The target was an HPt domain-containing protein from Flavobacteriaceae.

Target sequence: METPNLNYIKELSGGDLAFEQNILDVLKKEFPEEYSLFNKNFEKQDYNELANNVHKIKHKISILGFKKGLTLASKFEKDLKKGDTKLYKDFINILNKIHVYLVV

Starting nanobody, numbered sequentially rather than by an antibody scheme: QLQLVESGGGLVQAGGSLRLSCTASGSTFLMGWFRQGPGKEREFVAVIYTSGGSTYYVDSVKGRFTISRDNAKNTLYLQMNSLKSEDTAVYYCAAFRFDRGKWGRYWGKGTRVTVSS

The predicted pose of the binder on its target:
């Protein structure tokens, strides 16, 4: 079962704790805005904009260590371009794990 | 894969200014500058994030250095003002990007900055 972690962020920061914390702070600032926009676009059924939102969010999914979740997000993005929302619940589950991790 | 090419290093008198450039061959999540002084470990200098343009600086350069980016040219800049002898170092461009299923950190070869008194 995949859970969020800081392994990539620690590796990329090269042991610089201030830089590591700054990366995390950027994620904490940007993710709630991206999640909120995703929900708004889902309500509008704007599938092209939803695919764009998923594209941006999947970078955060990946940097927080979700490998299977990245694959799912990429498939969801492609599905949305065809108006297919089958992976919505699975995608939201990933977003909620990230939300809890970053807020708590 | 991702290639980073720095330029702009040189010899400059204390109090002077210098502008470093780094051109990336593709898109990135963030770019930044690190430096390695004589006999020292590589240290963080400044970063700029592609989304939103947020910046972050090490305390020793705040107010003197400005990081910026031209997204159309995939080019990162570091404007260095009020240079001090302790700024003498090889400056490395760095980038983080998602590439082939994983996050990677990429480095340029570095550009030497020497600040003389």
């Amino acid at each position: 079962m995949e859970t969020p972690n800081l392994n990539y962020i620690k590796e990329l920061s090269g042991g610089d704790l201030a830089f590591e914390q700054n990366i995390l702070d950027v994620l904490k600032k940007e993710f709630p805005e991206e999640y909120s926009l995703f929900n708004k676009n889902f309500e509008k059924q704007d599938y092209n904009e939803l695919a764009n939102n998923v594209h941006k969010i999947k970078h955060k999914i990946s940097i927080l260590g979700f490998k299977k979740g990245l694959t799912l997000a990429s498939k969801f993005e492609k599905d949305l371009k065809k108006g297919d929302t089958k992976l919505y619940k699975d995608f939201i589950n990933i977003l909620n794990k990230i939300h809890v991790y970053l807020v708590v | 894969q991702l290639q980073l090419v720095e330029s702009g290093g040189g010899l400059v008198q204390a109090g002077g200014s210098l502008r470093l450039s780094c051109t990336a061959s593709g898109s990135t999540f963030l770019m930044g500058w690190f430096r390695q002084g004589p006999g020292k470990e590589r240290e963080f200098v400044a970063v700029i994030y592609t989304s939103g343009g947020s910046t972050y600086y090490v305390d020793s350069v705040k107010g003197r250095f400005t990081i910026s980016r031209d997204n159309a040219k995939n080019t990162l800049y570091l404007q260095m003002n009020s240079l001090k002898s302790e700024d003498t170092a090889v400056y490395y461009c760095a980038a983080f990007r998602f590439d082939r299923g994983k996050w990677g950190r990429y480095w340029g070869k570095g550009t030497r900055v020497t600040v003389s008194s």

All structures and binding outcomes described here were predicted computationally, not measured.

Against the starting design, Arg105Phe in the CDR3 loop was predicted to leave the nanobody a poorer binder. The replacement exchanged a flexible, charged side chain for an aromatic ring. Neither version could be placed reliably on the target, so no contacts explained the decline.

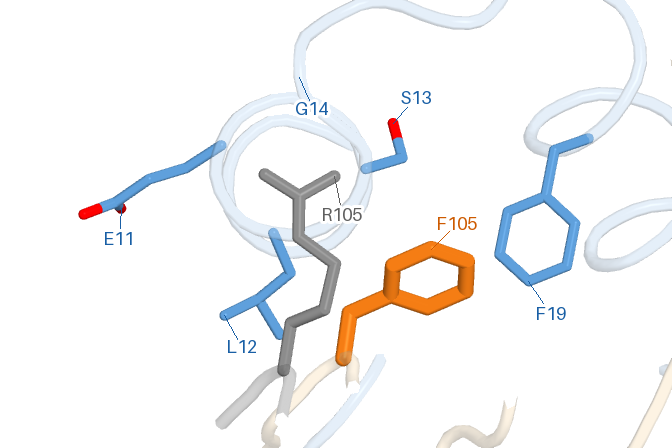
Arg105Phe near target Glu11 to Gly14 and Phe19, with the old side chain gray, the new one orange and target residues blue, as in all close-ups. Dashes in these pictures mark polar contacts in a single prediction; the discussion ignores those that don't recur across predictions.

Phe98Leu, also in CDR3, strengthened predicted binding. The nanobody now took up a credible position, with Leu98 against target His59, Ser62 and Leu70. A smaller, branched side chain may have fitted this helical surface more easily than a rigid ring. This mutant became the running best.

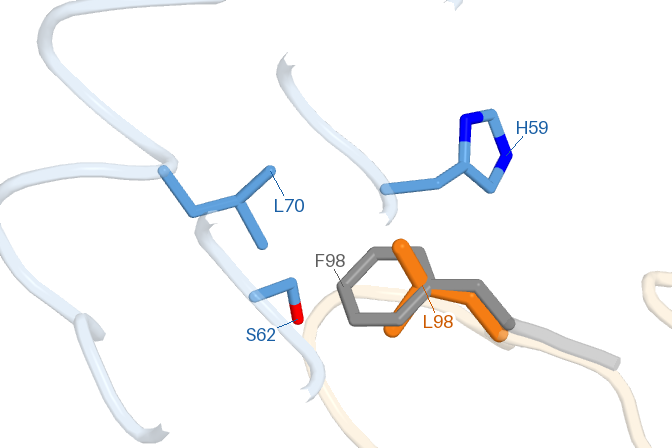
Phe98Leu with target His59, Ser62 and Leu70.

The next CDR3 mutant was Phe96Ile, and its modelled binding was far stronger than that of the running best. Both side chains lay against target Leu12 and Phe19, and binder Leu98 lost its contact with target Ser62, so the contacts did not explain the gain. Isoleucine perhaps matched the shape of this hydrophobic patch better. It was carried forward with Leu98.

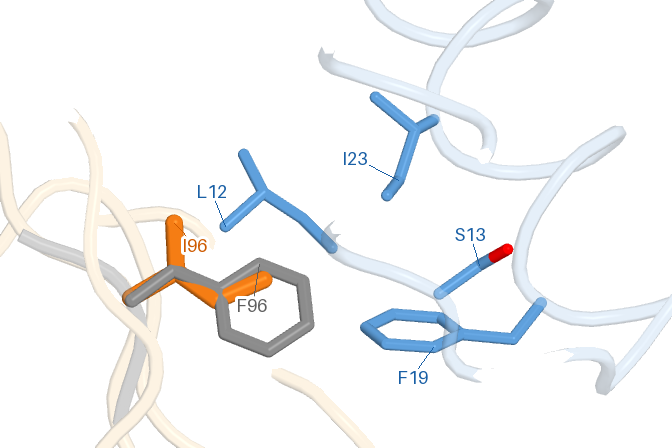
Phe96Ile with target Leu12, Ser13, Phe19 and Ile23.

Phe29Trp, in CDR1, had little effect on computed binding. The larger ring kept target His59 and Ile63 and also reached Ile23 and Leu27, but binder Tyr49 lost its hydrogen bond to the backbone of target Ile23. Gain and loss may have cancelled, and the replacement was not kept.

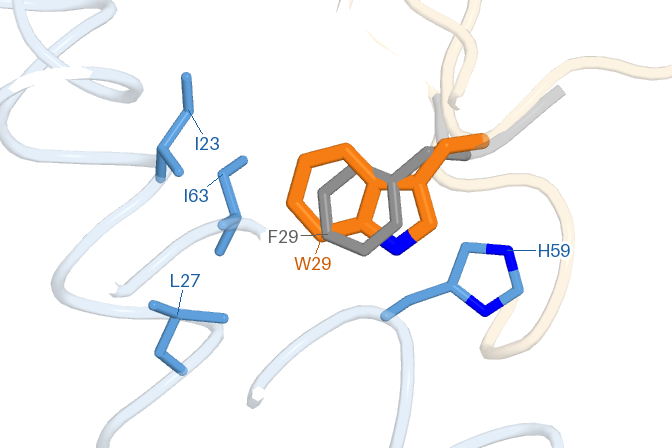
Phe29Trp with target Ile23, Leu27, His59 and Ile63.

For the reversal Leu98Phe, predicted binding was sharply down. Leucine had touched both His59 and Leu70 of the target, whereas phenylalanine reached only Leu70, and binder Phe29 also parted from target His59. Leucine was thus preferred in two backgrounds, plausibly because the ring disturbed packing around that histidine. Leu98 stayed.

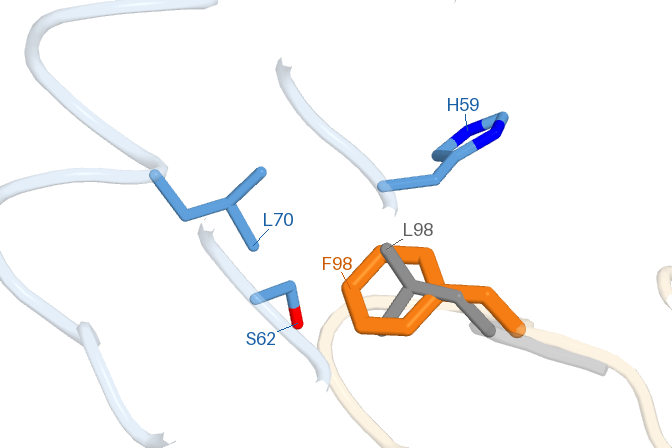
Leu98Phe with target His59, Ser62 and Leu70.

Against the running best, Phe29Trp combined with Ser51Glu and Ser54Thr in CDR2 was predicted to give a better binder. Trp29 again added target Ile23 and Leu27. Ser51 had hydrogen-bonded to target Glu34, while Glu51 only grazed target His55, Lys56 and His59. Thr54 formed a hydrogen bond to target Glu30, which the serine had merely brushed.

In the binder's framework, Phe44 gained a backbone hydrogen bond to target Asp16 and contact with target Ala18, while binder Tyr49 let go of target Ile23. No single replacement could be credited, and all three entered the running best.

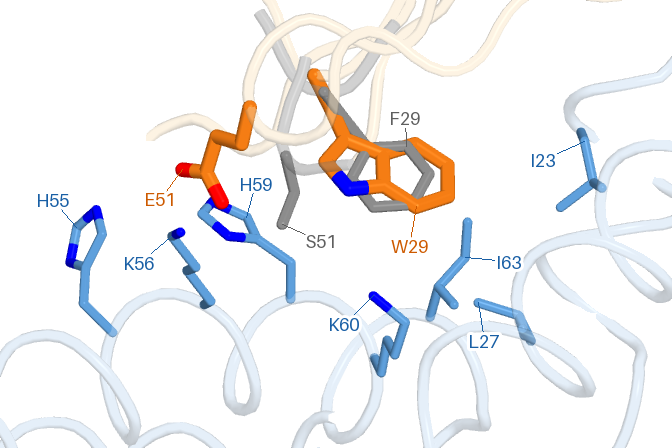
Phe29Trp and Ser51Glu with target Ile23, Leu27, His55, Lys56, His59, Lys60 and Ile63.

Together, Trp29Thr, Tyr49Trp and Trp103Leu, one in each CDR, greatly weakened predicted binding. Beforehand, Trp29 had covered its largely hydrophobic patch, and Tyr49 had hydrogen-bonded to target Asn22 and leaned on target Val26. Trp103 had spanned target Tyr8, Leu12, His59, Ser62 and Ile63, with a hydrogen bond to Ser62. The mutant yielded no reliable complex and was discarded. Removing two large rings was a likely cause, but the effects could not be separated.

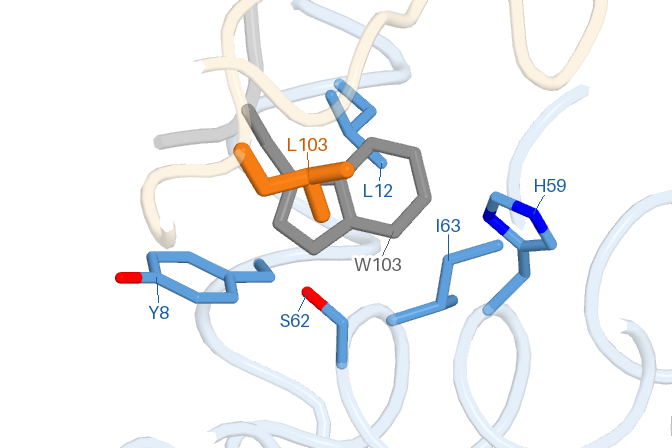
Trp103Leu with target Tyr8, Leu12, His59, Ser62 and Ile63.

The Tyr49Leu mutant was assessed next, and its modelled binding was far weaker than that of the running best. Leucine still met target Val26 but had no hydroxyl to bond with target Asn22. Nearby packing shifted: binder Trp29 lost target Ile23, binder Phe44 traded target Ala18 for Asn22, and binder Tyr56 gained target Asp25 and Val26. The new contacts apparently did not compensate, and Tyr49 was retained.

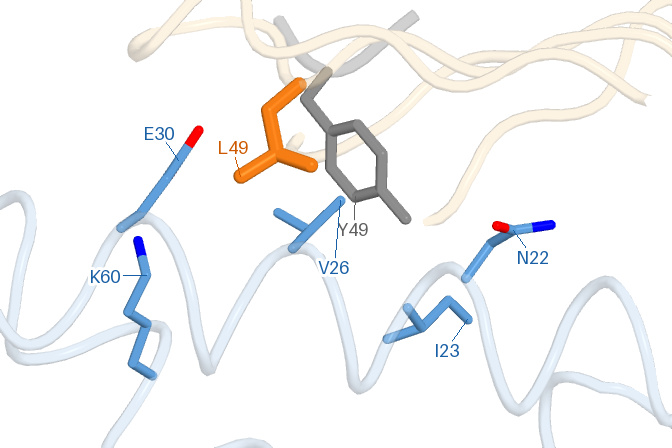
Tyr49Leu with target Asn22, Ile23, Val26, Glu30 and Lys60.

Asp99Ser, in CDR3, had no appreciable effect on predicted binding. Neither residue made lasting contact with the target, which probably explained why removing the charge mattered so little. The running best kept Asp99.

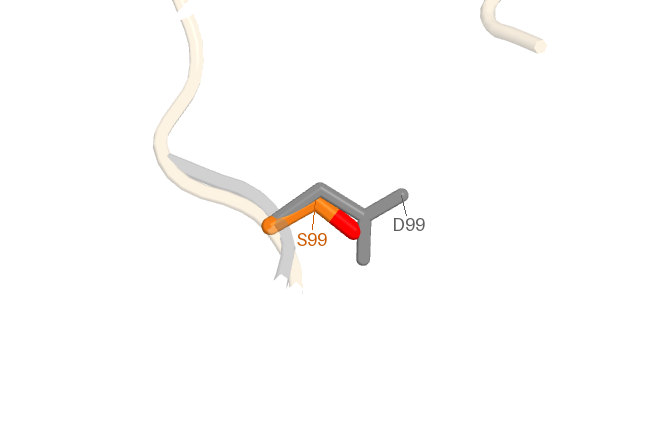
Asp99Ser, with no target residue close enough to be drawn.

With Arg105Ser, computed binding was down. Arginine had rested against target Leu12 and hydrogen-bonded to its backbone, whereas serine, presumably too short, scarcely reached it. Binder Trp29 also lost target Leu27, and binder Phe44 lost target Ala18. The replacement was dropped.

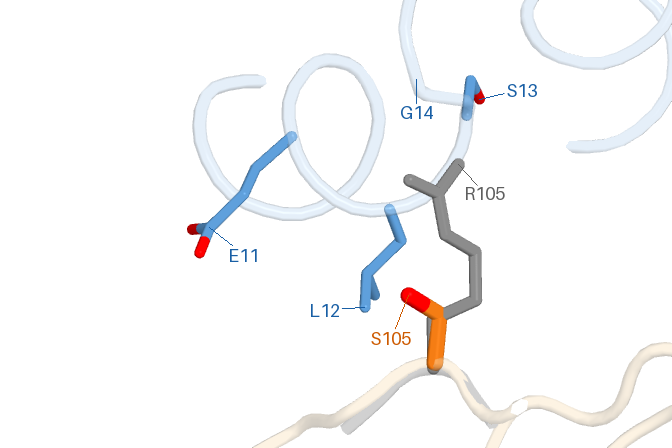
Arg105Ser with target Glu11, Leu12, Ser13 and Gly14.

Against the running best, Leu30Ile in CDR1 together with Tyr49Asn and Leu98Pro was predicted to make a much poorer binder. Ile30 kept target Ile23 but exchanged Phe19 for Val26, Asn49 hydrogen-bonded to target Glu30 instead of Asn22, and Pro98 held target His59 without Leu70.

Binder Trp29 left target His59 and gained Val26 and Glu30, binder Val47 moved from target Phe19 to Asn22, and binder Phe44 lost its bond to target Asp16. This suggested that the interface had slid along the target helix, although no one replacement could be blamed. None was kept.

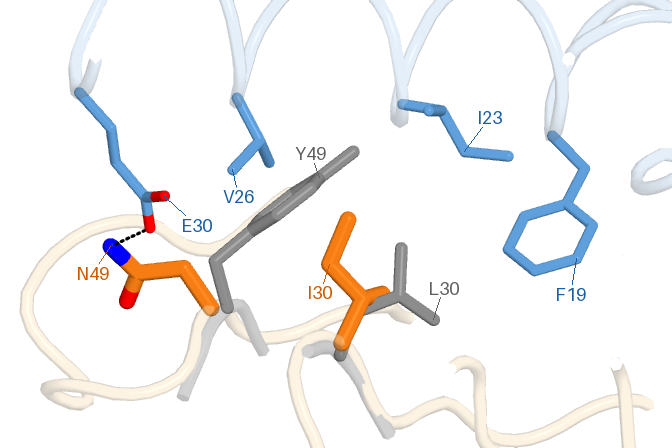
Tyr49Asn and Leu30Ile with target Phe19, Ile23, Val26 and Glu30, with the old binder laid onto the new pose.

The combination of Tyr56Leu, Gly101Trp and Arg105Tyr severely weakened modelled binding. Tyr56, just after CDR2, had contacted target Asn22, Gly101 in CDR3 had skimmed target Tyr8 and Leu70, and Arg105 had held target Leu12. Two new rings may have crowded CDR3, but the mutant had no trustworthy placement from which to judge. It was set aside.

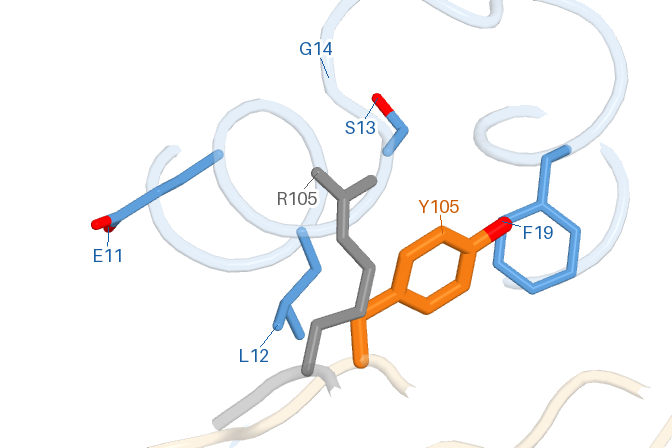
Arg105Tyr from the triple mutant, with target Glu11 to Gly14 and Phe19.

When Trp103Phe was assessed alone, predicted binding was far weaker than that of the running best. The nanobody no longer settled convincingly on the target. Phenylalanine is aromatic, but it is smaller than tryptophan and lacks the ring NH that can donate a hydrogen bond to target Ser62. The site between target Tyr8, Leu12, His59 and Ile63 seemed to need the indole's breadth, its donor or both, and Trp103 stayed.

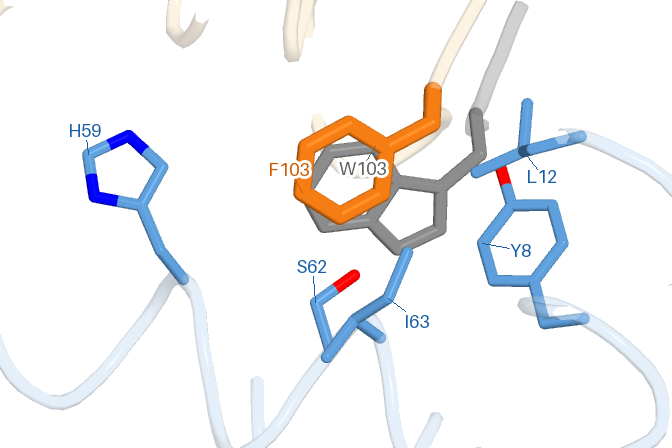
Trp103Phe with target Tyr8, Leu12, His59, Ser62 and Ile63.

Tyr56Phe made essentially no difference to computed binding. Either ring lay against target Asn22, so the hydroxyl appeared dispensable at this position. The running best remained as it was.

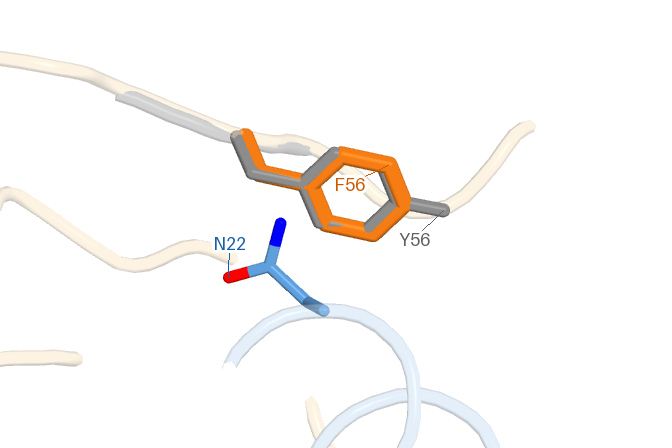
Tyr56Phe with target Asn22.

For the reversal Glu51Ser, predicted binding was flat. Glutamate had only fleeting contact with target His55, Lys56 and His59, and serine only with Lys56. Glu51 was retained, but its charge seemed to add little. The earlier gain from three replacements therefore more likely came from Thr54, alone or with Trp29.

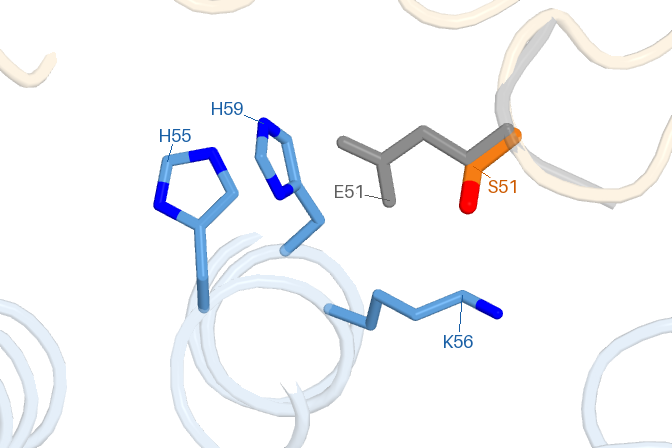
Glu51Ser with target His55, Lys56 and His59.

Against the running best, Arg105Tyr on its own was expected to leave a far poorer binder. Tyrosine lost the hydrogen bond to the backbone of target Leu12 and only brushed target Leu12 and Phe19. Binder Trp29 parted from target Leu27, and binder Phe44 from target Asp16 and Ala18. Bulk seemed no substitute for arginine's flexible reach and polar tip, and the mutant was rejected.

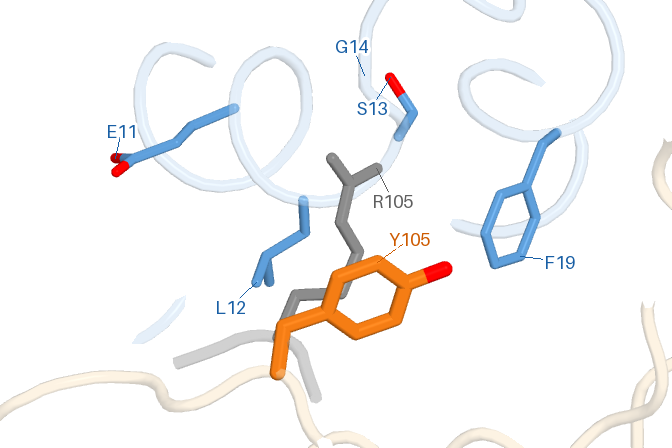
Arg105Tyr with target Glu11 to Gly14 and Phe19.

Arg105Asn weakened predicted binding to the target. Asparagine preserved both the packing against target Leu12 and the bond to its backbone, and the only contact lost was between binder Phe44 and target Ala18. The contacts thus explained little, though arginine's length or charge may have mattered. Arg105 stayed.

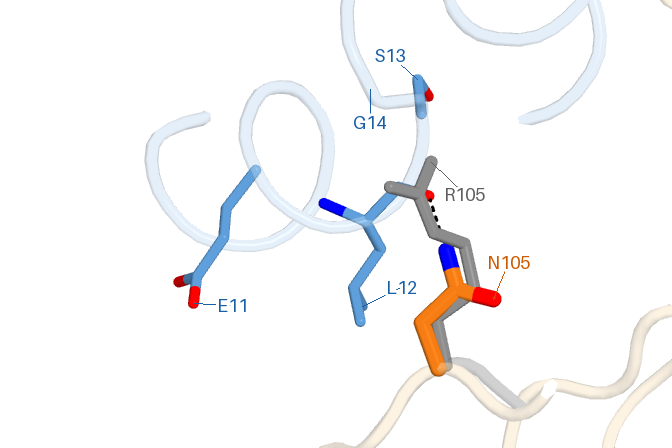
Arg105Asn with target Glu11, Leu12, Ser13 and Gly14.

The next mutant combined Trp29Phe, Tyr49Phe and Thr54Ser, and its modelled binding was much weaker than that of the running best. Phe29 gave up target Ile23 and Leu27. Phe49 touched target Ile23 and Val26 but could not hydrogen-bond to Asn22, while Ser54 kept the bond to target Glu30.

As with Tyr49Leu, binder Tyr56 gained target Asp25 and Val26, and binder Phe44 lost target Ala18. The resemblance hinted at a role for the Tyr49 hydroxyl, although this mutant did not isolate it. None of the three was adopted.

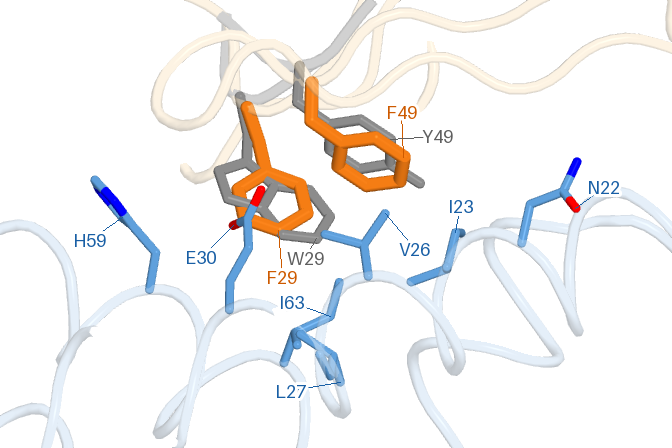
Trp29Phe and Tyr49Phe with target Asn22, Ile23, Val26, Leu27, Glu30, His59 and Ile63.

Arg105Gly greatly weakened computed binding. With no side chain, the residue lost its hydrogen bond and nearly all contact with target Leu12. Binder Trp29 also lost target Leu27, and binder Leu98 lost target His59, perhaps because glycine loosened CDR3. The replacement was not kept.

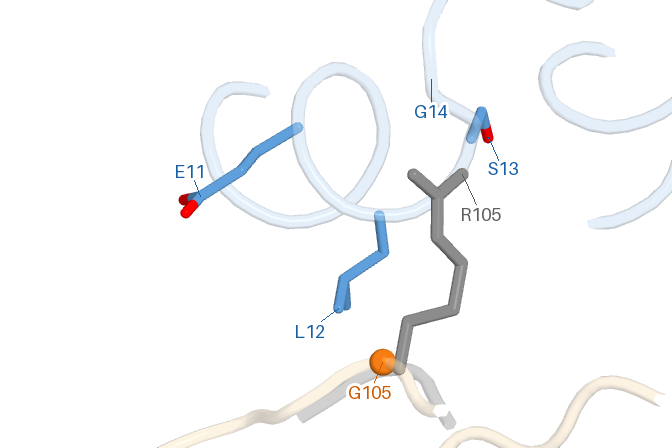
Arg105Gly with target Glu11, Leu12, Ser13 and Gly14.

The best design overall carried Phe29Trp, Ser51Glu, Ser54Thr, Phe96Ile and Phe98Leu. It was predicted to bind far better than the starting nanobody, through a confidently modelled interface.

Final sequence: QLQLVESGGGLVQAGGSLRLSCTASGSTWLMGWFRQGPGKEREFVAVIYTEGGTTYYVDSVKGRFTISRDNAKNTLYLQMNSLKSEDTAVYYCAAIRLDRGKWGRYWGKGTRVTVSS

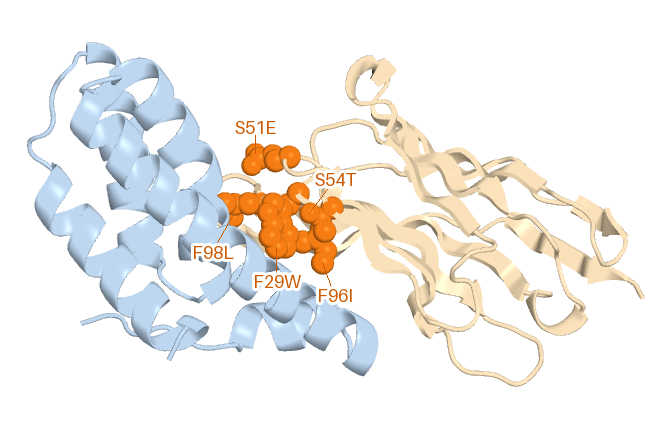
The whole final complex, with the target pale blue, the binder pale orange and side chains that differ from the start as orange spheres.

The predictions favored a binder that covered the target's hydrophobic helical surface with side chains of particular shapes. In CDR3, that meant branched aliphatic residues: Ile96 against target Leu12 and Phe19, and Leu98 against target His59 and Leu70. It also meant Trp103, spanning target Tyr8, Leu12, His59 and Ile63 while bonding to Ser62, and Arg105, reaching the backbone of target Leu12. Binder Leu30, Phe34, Phe44 and Val47 completed the packing around target Phe19, though none was tested alone.

In CDR2, the predictions favored Tyr49, with a ring for target Val26 and a hydroxyl for target Asn22. Thr54, bonded to target Glu30, was favored in company with CDR1 Trp29, which had brought no gain by itself. Binder positions 51 and 99 tolerated serine, and position 56 tolerated phenylalanine. For predicted binding, the choices to avoid were phenylalanine at binder positions 96, 98 and 103, leucine at 49, and every replacement tried for Arg105.